The starting design is a 118-residue nanobody modelled against a phage tail assembly protein. All three of its CDR loops and part of its framework rest on a patch of target helices, strands and loops.

Target sequence: MPEKIVKLSRKYEFPGGDPFDEVRLRPPTYKEIFMDGIGEPRETHLVAGQPMVVTHYEAIDRHLINICQSPRYDALSALEAHDAIDVAEAVCDFFMRQPELHKPST

Starting nanobody: EVQLVESGGGVVQPGGSLRLSCAASGFPFSKFRMYWYRQAAGIERELIATISDYGSATYVDSVKGRFTISRDNSENTMYLQMNSLRAEDTGLYYCARRLGLGAGPDYWGQGTLVTVSS

In CDR1, Arg33 and Tyr35 meet target Glu43, while Lys31 pairs with target Asp36. Asp53 in CDR2 faces target Arg62, and Leu99 in CDR3 lies along the target loop from Gly37 to Glu40. Framework residues Leu47 and Val60 cover the target's strands. Numbering is sequential along each chain and follows no antibody scheme.

Every structure and outcome here is a computational prediction, untested by experiment. Each mutant is made from, and compared with, the best design so far, called the template.

## Mutant 1: G100Y

Gly100 in CDR3 only grazes target Glu40, and G100Y gives it a large aromatic side chain. The mutant scores far below the template. No reliable complex emerges, so contacts cannot explain the result, though the loop may struggle to fit a ring in this sequence context.

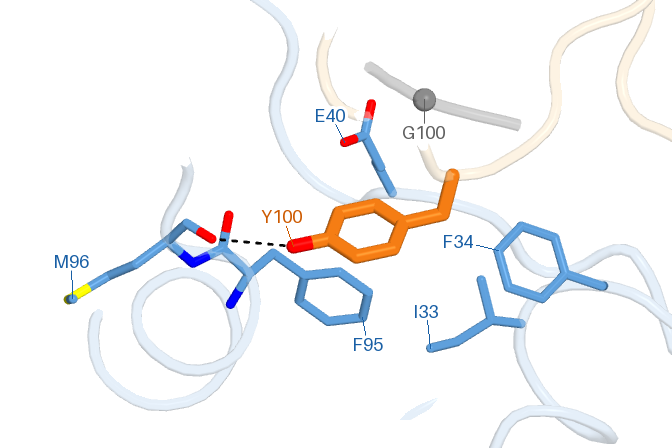
G100Y near target Phe34, Glu40 and Phe95, with the old residue in gray, the new side chain in orange and target residues in blue. These views use one predicted model apiece and draw its polar contacts as dashes; the description keeps to bonds found in a majority of the models.

## Mutant 2: T50Q and G102T

Both mutations enlarge residues with marginal contacts: binder Thr50 brushes target His56, and binder Gly102 brushes target Arg97. Together they are predicted to diminish binding greatly. The nanobody cannot be placed with confidence. Crowding or a stiffer CDR3 could be responsible, but the two effects cannot be separated.

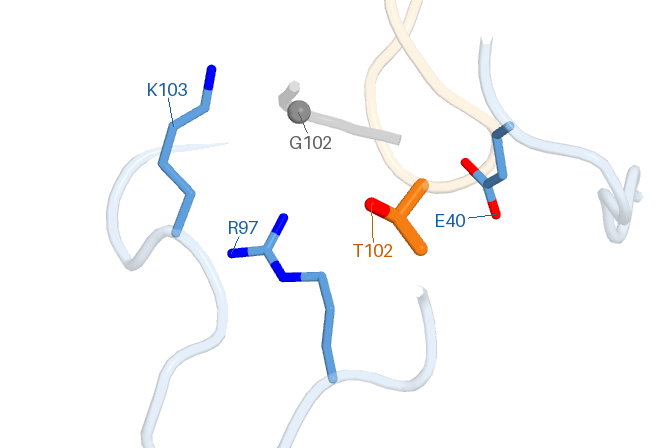
G102T overlaid on the template's pose, near target Glu40, Arg97 and Lys103.

## Mutant 3: P28L and G104L

Leucines replace binder Pro28 and Gly104, which lightly touch target Met35 and Phe34, respectively. This mutant scores below the template. Neither leucine finds a lasting partner. Binder Arg98 gains salt bridges to target Glu40 and Glu43, but binder Leu99 loses its packing on target Gly37 and Gly39 and its backbone hydrogen bond to target Glu40. CDR3 seems to shift, and the new charge pairs apparently do not compensate.

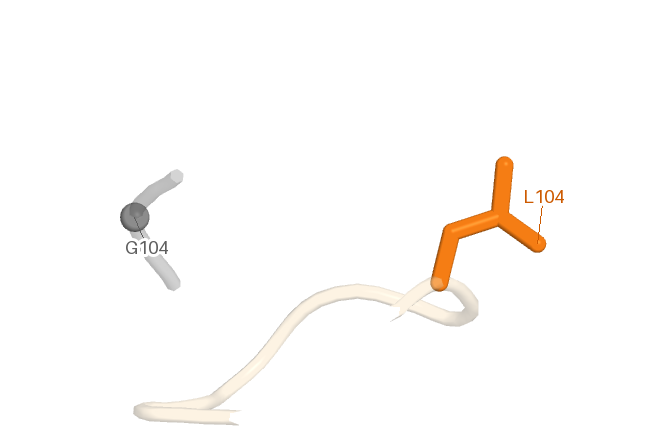
G104L with the template laid onto the new pose, and no target residue close enough to draw.

## Mutant 4: Y59M and L99Q

Binder Tyr59, at the edge of target Met52, becomes methionine. Binder Leu99, which packs against target Phe34, Gly37 and Gly39, becomes glutamine. The pair is predicted to be damaging, and its bound position is uncertain. A long polar side chain may suit the surface around target Phe34 poorly, although Y59M could also be the cause.

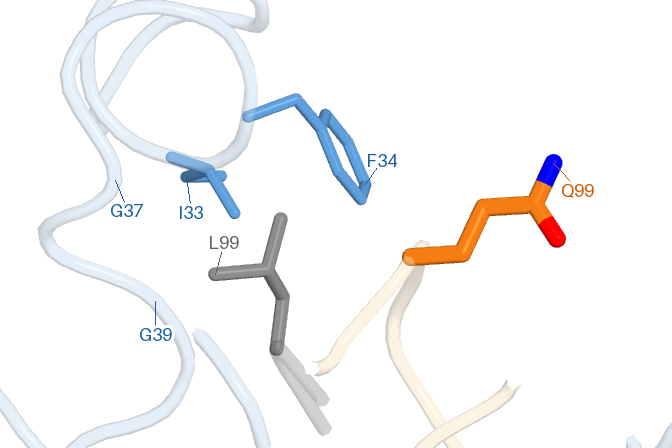
L99Q overlaid on the template's pose, beside target Phe34, Gly37 and Gly39.

## Mutant 5: R33Y

Binder Arg33 forms a salt bridge with target Glu43, hydrogen bonds to the backbone of target Glu40, and both bonds to and rests against target His56. Replacing it with tyrosine is predicted to be severely damaging. No dependable pose remains. Arginine offers a positive charge and several hydrogen bond donors, a combination that tyrosine probably cannot replace at this acidic site.

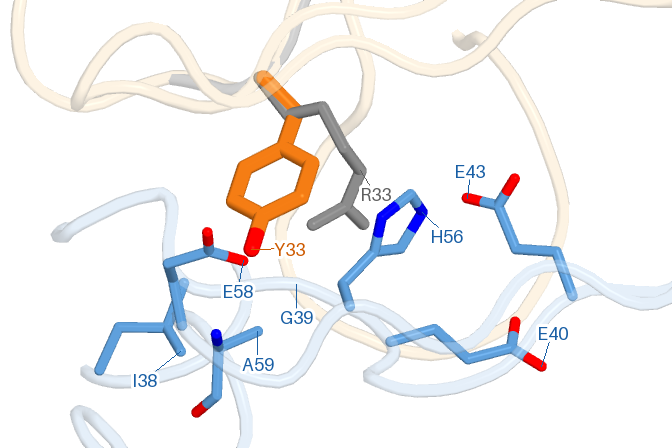
R33Y overlaid on the template's pose, among target Glu40, Glu43 and His56.

## Mutant 6: D53Y and L99T

D53Y removes the binder's salt bridge to target Arg62, while L99T shortens the side chain lying on target Phe34, Gly37 and Gly39. The mutant scores far above the template and takes its place, so both mutations carry forward.

Binder Tyr53 packs against target Ile38, Glu58, Ala59 and Arg62, and hydrogen bonds to the backbone of that isoleucine. Binder Thr99 gives up target Gly37 but keeps the other packing and the backbone bond to target Glu40. A ring that fills the space between loop and helix plausibly outweighs a salt bridge, which must compete with water. Still, the mutations arrive together, and neither can take sole credit.

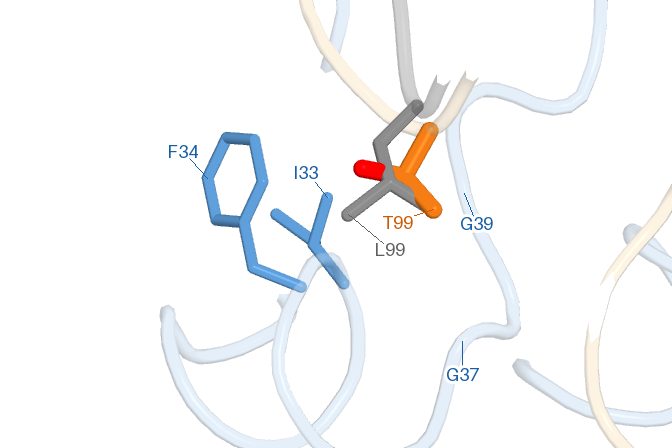
L99T beside target Ile33, Phe34, Gly37 and Gly39.

## Mutant 7: R33E and L101H

R33E reverses the charge facing target Glu43, and L101H replaces a leucine that now rests on target Glu40 and Phe95. Binding is predicted to diminish sharply, and the complex has no trustworthy arrangement. Repulsion between binder Glu33 and target Glu43 is a likely cause, consistent with the loss of arginine in R33Y, though the histidine may contribute.

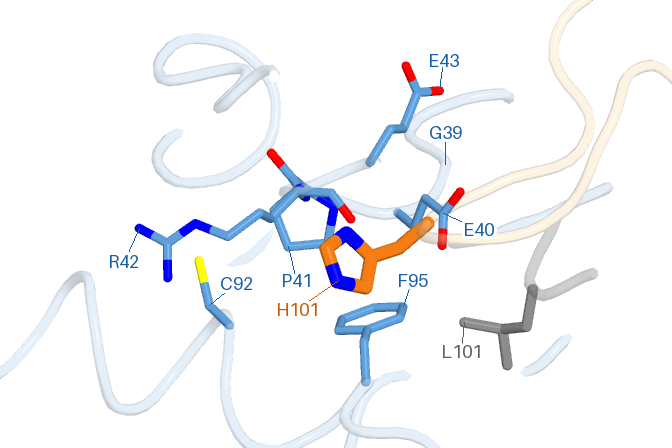
L101H overlaid on the template's pose, near target Glu40, Glu43 and Phe95.

## Mutant 8: T99I

Binder Thr99 touches target Phe34 and Gly39 and bonds, backbone to backbone, with target Glu40. Isoleucine keeps its branching but swaps the hydroxyl for an ethyl group. The mutant scores below the template. Of those partners, Ile99 retains only target Phe34, and binder Thr58 also leaves target Val54. Extra bulk on a side chain branched so near the backbone may push the two loops out of alignment.

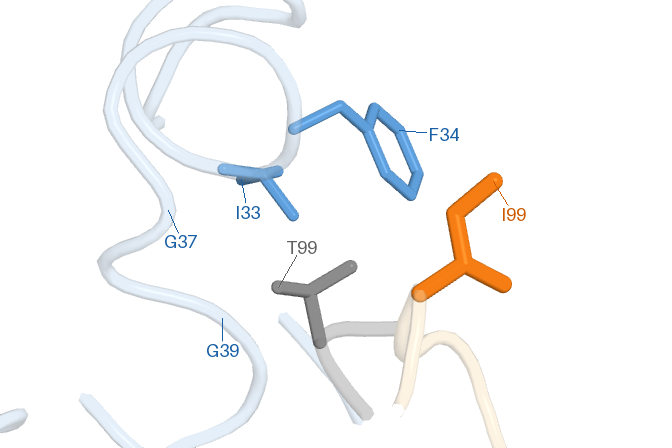
T99I next to target Phe34, Gly37 and Gly39.

## Mutant 9: Y35F

Binder Tyr35 lies against target Glu43 and hydrogen bonds to it. Y35F, which removes just the hydroxyl, is predicted to diminish binding. The ring still packs in place, but the bond is gone, and binder Leu101 trades target Phe95 for target His45. So small a chemical change suggests that the hydrogen bond itself is valuable.

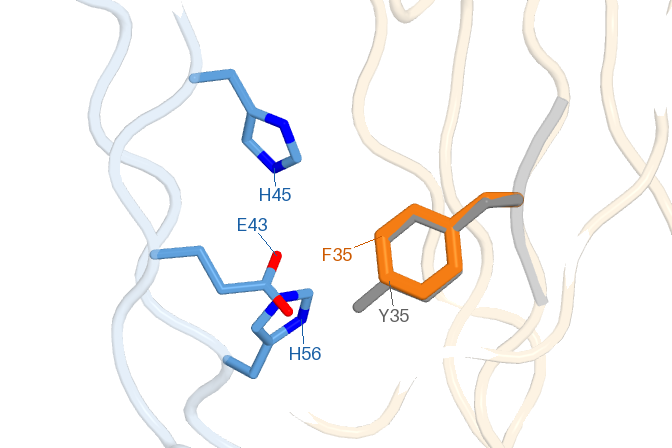
Y35F with target Glu43, His45 and His56.

## Mutant 10: Y54W and T99H

Tryptophan replaces binder Tyr54, which rests on target Glu58, and histidine replaces binder Thr99 beside target Phe34 and Gly39. The combination is predicted to be damaging. Trp54 adds contact with target Arg62, while His99 keeps the backbone bond but loses target Gly39. A poorer fit at position 99 would agree with T99I, but the tryptophan's part is unresolved.

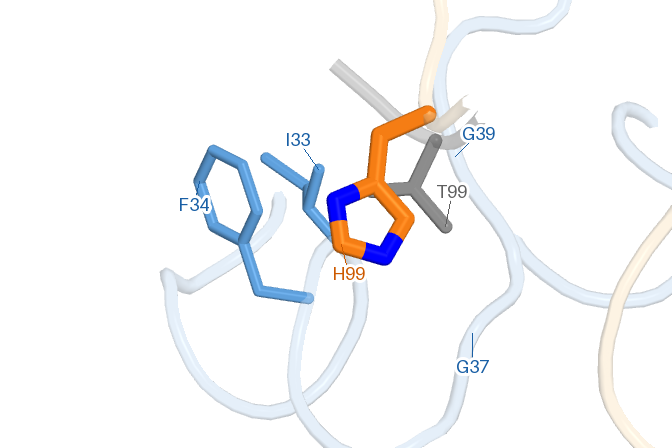
T99H beside target Phe34, Gly37 and Gly39.

## Mutant 11: F32L

Binder Phe32 packs against target Gly37, and leucine keeps the position hydrophobic while removing the ring. The mutant scores far below the template and yields no convincing complex. Glycine leaves its backbone exposed, and a flat ring may cover it better than a branched chain does. The phenylalanine may also support the shape of CDR1.

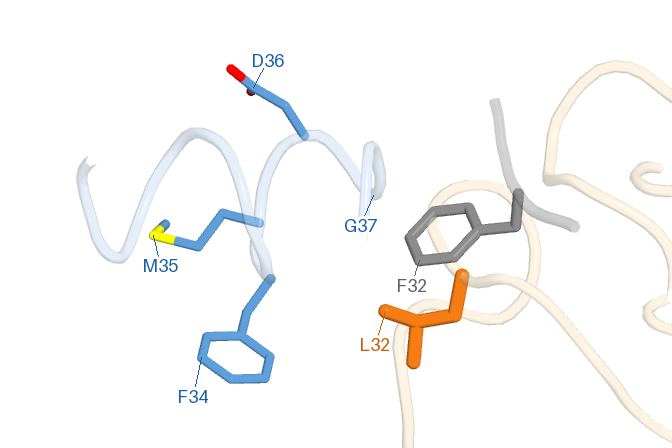
F32L near target Phe34, Met35, Asp36 and Gly37.

## Mutant 12: Y53L

Leucine replaces binder Tyr53, which spans target Ile38, Glu58, Ala59 and Arg62. The mutation is predicted to diminish binding. Leu53 reaches only target Arg62 and makes no hydrogen bond to the target backbone. Hydrophobicity alone therefore seems insufficient at a site that can use tyrosine's length and polar tip.

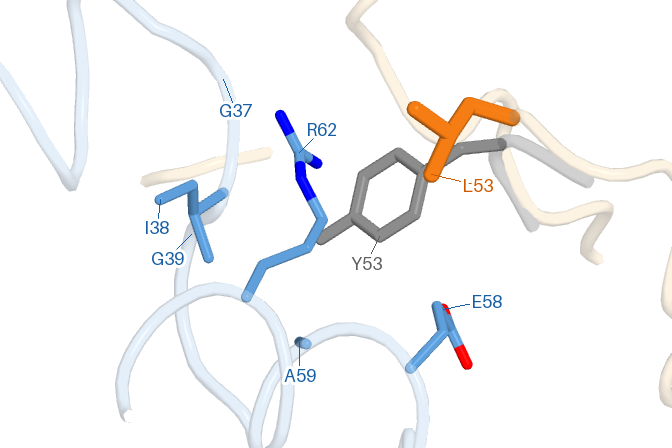
Y53L among target Ile38, Glu58, Ala59 and Arg62.

## Mutant 13: T58G

T58G strips away a CDR2 side chain that sits on target Val54. This is predicted to be highly damaging. Gly58 has no stable target contact, binder Val60 loses target Met52, and binder Tyr53 loses target Glu58, although new contacts form at target Asp36 and His45. Threonine favors extended backbones and glycine is flexible, so the mutation may loosen this whole stretch of the binder.

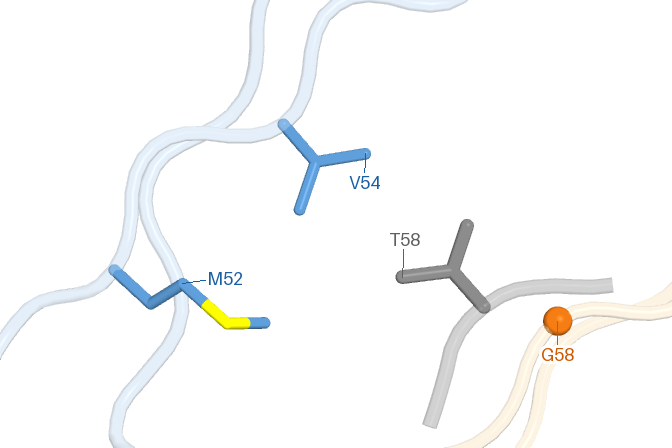
T58G opposite target Met52 and Val54.

## Mutant 14: T99V and L101Y

Valine replaces the similarly shaped binder Thr99 at target Phe34 and Gly39, and tyrosine replaces binder Leu101 at target Glu40 and Phe95. The result scores below the template. Val99 adds packing on target Gly37 but loses the backbone bond to target Glu40, a residue that Tyr101 merely skims. Lost contacts at either position could account for the decline.

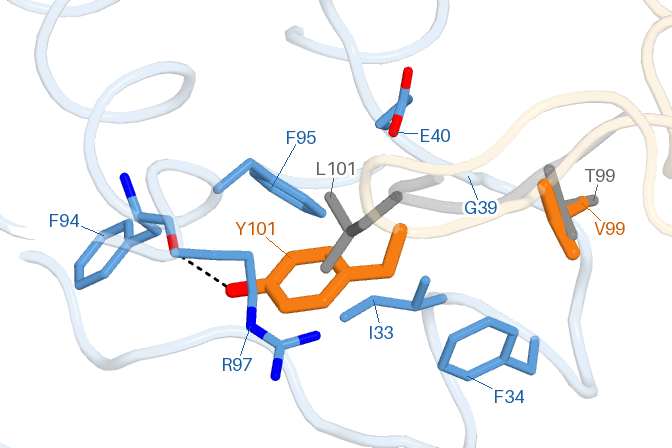
T99V and L101Y near target Phe34, Gly39, Glu40 and Phe95.

## Mutant 15: Y53R and G100R

Arginines replace binder Tyr53, lodged between target Ile38 and Arg62, and binder Gly100, just touching target Glu40. Together they are predicted to diminish binding severely, and no pose is reliable. Although the target patch has several acidic residues, Arg53 would sit beside positive target Arg62. Repulsion there is plausible, but G100R may share the responsibility.

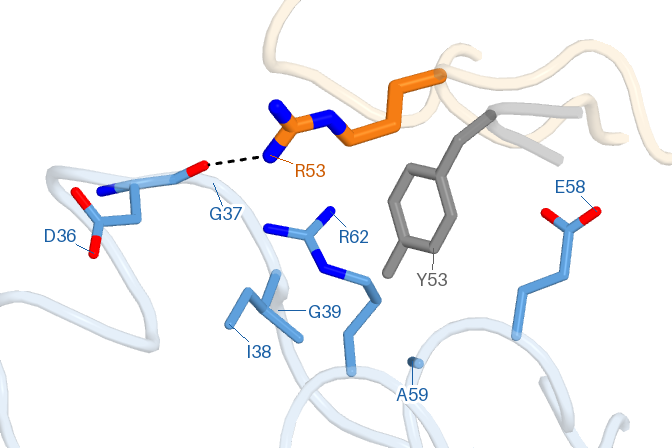
Y53R near target Ile38, Glu58 and Arg62.

## Mutant 16: G100Y

Binder Gly100 still makes only glancing contact with target Glu40, and tyrosine now enters a template carrying D53Y and L99T. The mutation is predicted to be advantageous, and this mutant becomes the template.

Tyr100 packs against target Phe34, Glu40 and Phe95 and hydrogen bonds to the backbone of the last. Its neighbors adjust: binder Thr99 releases target Phe34, and binder Leu101 moves from target Phe95 to target Glu43 and His45. The ring probably helps by covering an aromatic patch. The same mutation scores far below the starting design in mutant 1, so its effect depends on context. Perhaps the smaller Thr99 makes room, or Tyr53 steadies the binder's pose.

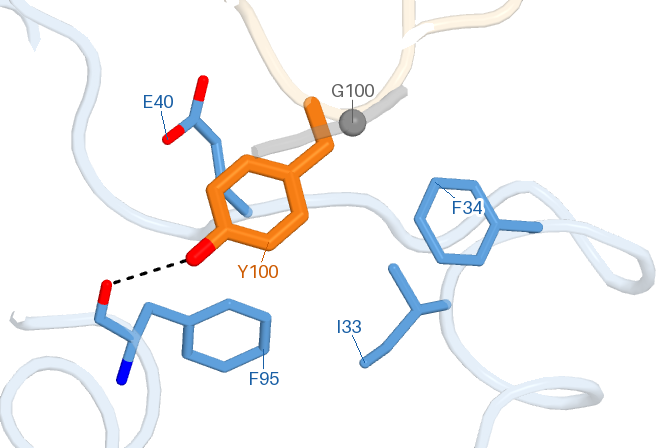
G100Y among target Ile33, Phe34, Glu40 and Phe95.

## Mutant 17: G104L

Binder Gly104, in faint contact with target Phe34, becomes leucine, this time without P28L. The mutant scores far below the template. Leu104 finds no consistent target partner, binder Tyr35 loses target His45, and binder Ser52 loses its hydrogen bond to target Glu58. As in mutant 3, the disturbance appears elsewhere, suggesting that glycine permits a CDR3 shape on which the wider interface depends.

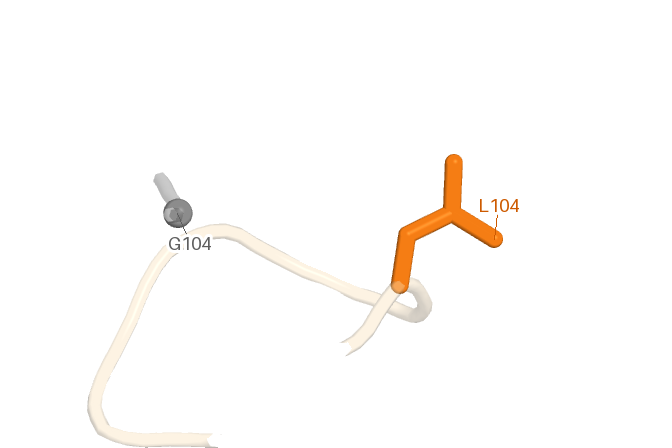
G104L with the template laid onto the new pose, where no target residue is near enough to show.

## The resulting design

The best design is mutant 16, which carries D53Y, L99T and G100Y. It scores far above the starting design, and its interface is predicted with confidence.

Final nanobody: EVQLVESGGGVVQPGGSLRLSCAASGFPFSKFRMYWYRQAAGIERELIATISYYGSATYVDSVKGRFTISRDNSENTMYLQMNSLRAEDTGLYYCARRTYLGAGPDYWGQGTLVTVSS

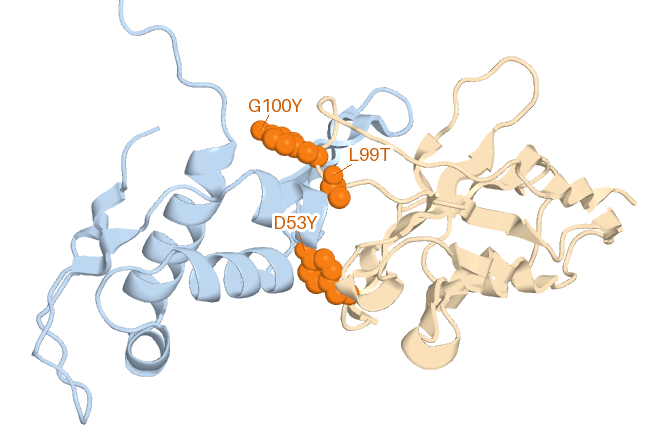
The final complex, with the target in pale blue, the binder in pale orange and the side chains from D53Y, L99T and G100Y as orange spheres.

## What this target wants

The predictions favor a binder that surrounds the target loop from Gly37 to Glu40 and hydrogen bonds to its backbone. In CDR1, that means an aromatic ring at position 32, with a positive Arg33 and the hydroxyl of Tyr35 directed at target Glu43. In CDR2, tyrosine at 53 combines packing with a bond to the target backbone, while Thr58 and nearby framework Val60 rest on a hydrophobic target strand. In CDR3, a compact threonine at 99 keeps the backbone pairing, and Leu101 packs alongside. Tyrosine at 100 reaches target Phe34 and Phe95, but is favored only in the design that already has Tyr53 and Thr99.

The predictions disfavor removing the binder's charge at 33, hydroxyl at 35 or rings at 32 and 53, as well as enlarging Thr99 or trimming Thr58 to glycine. They also favor keeping glycine over leucine at binder position 104, even though it makes almost no contact with the target.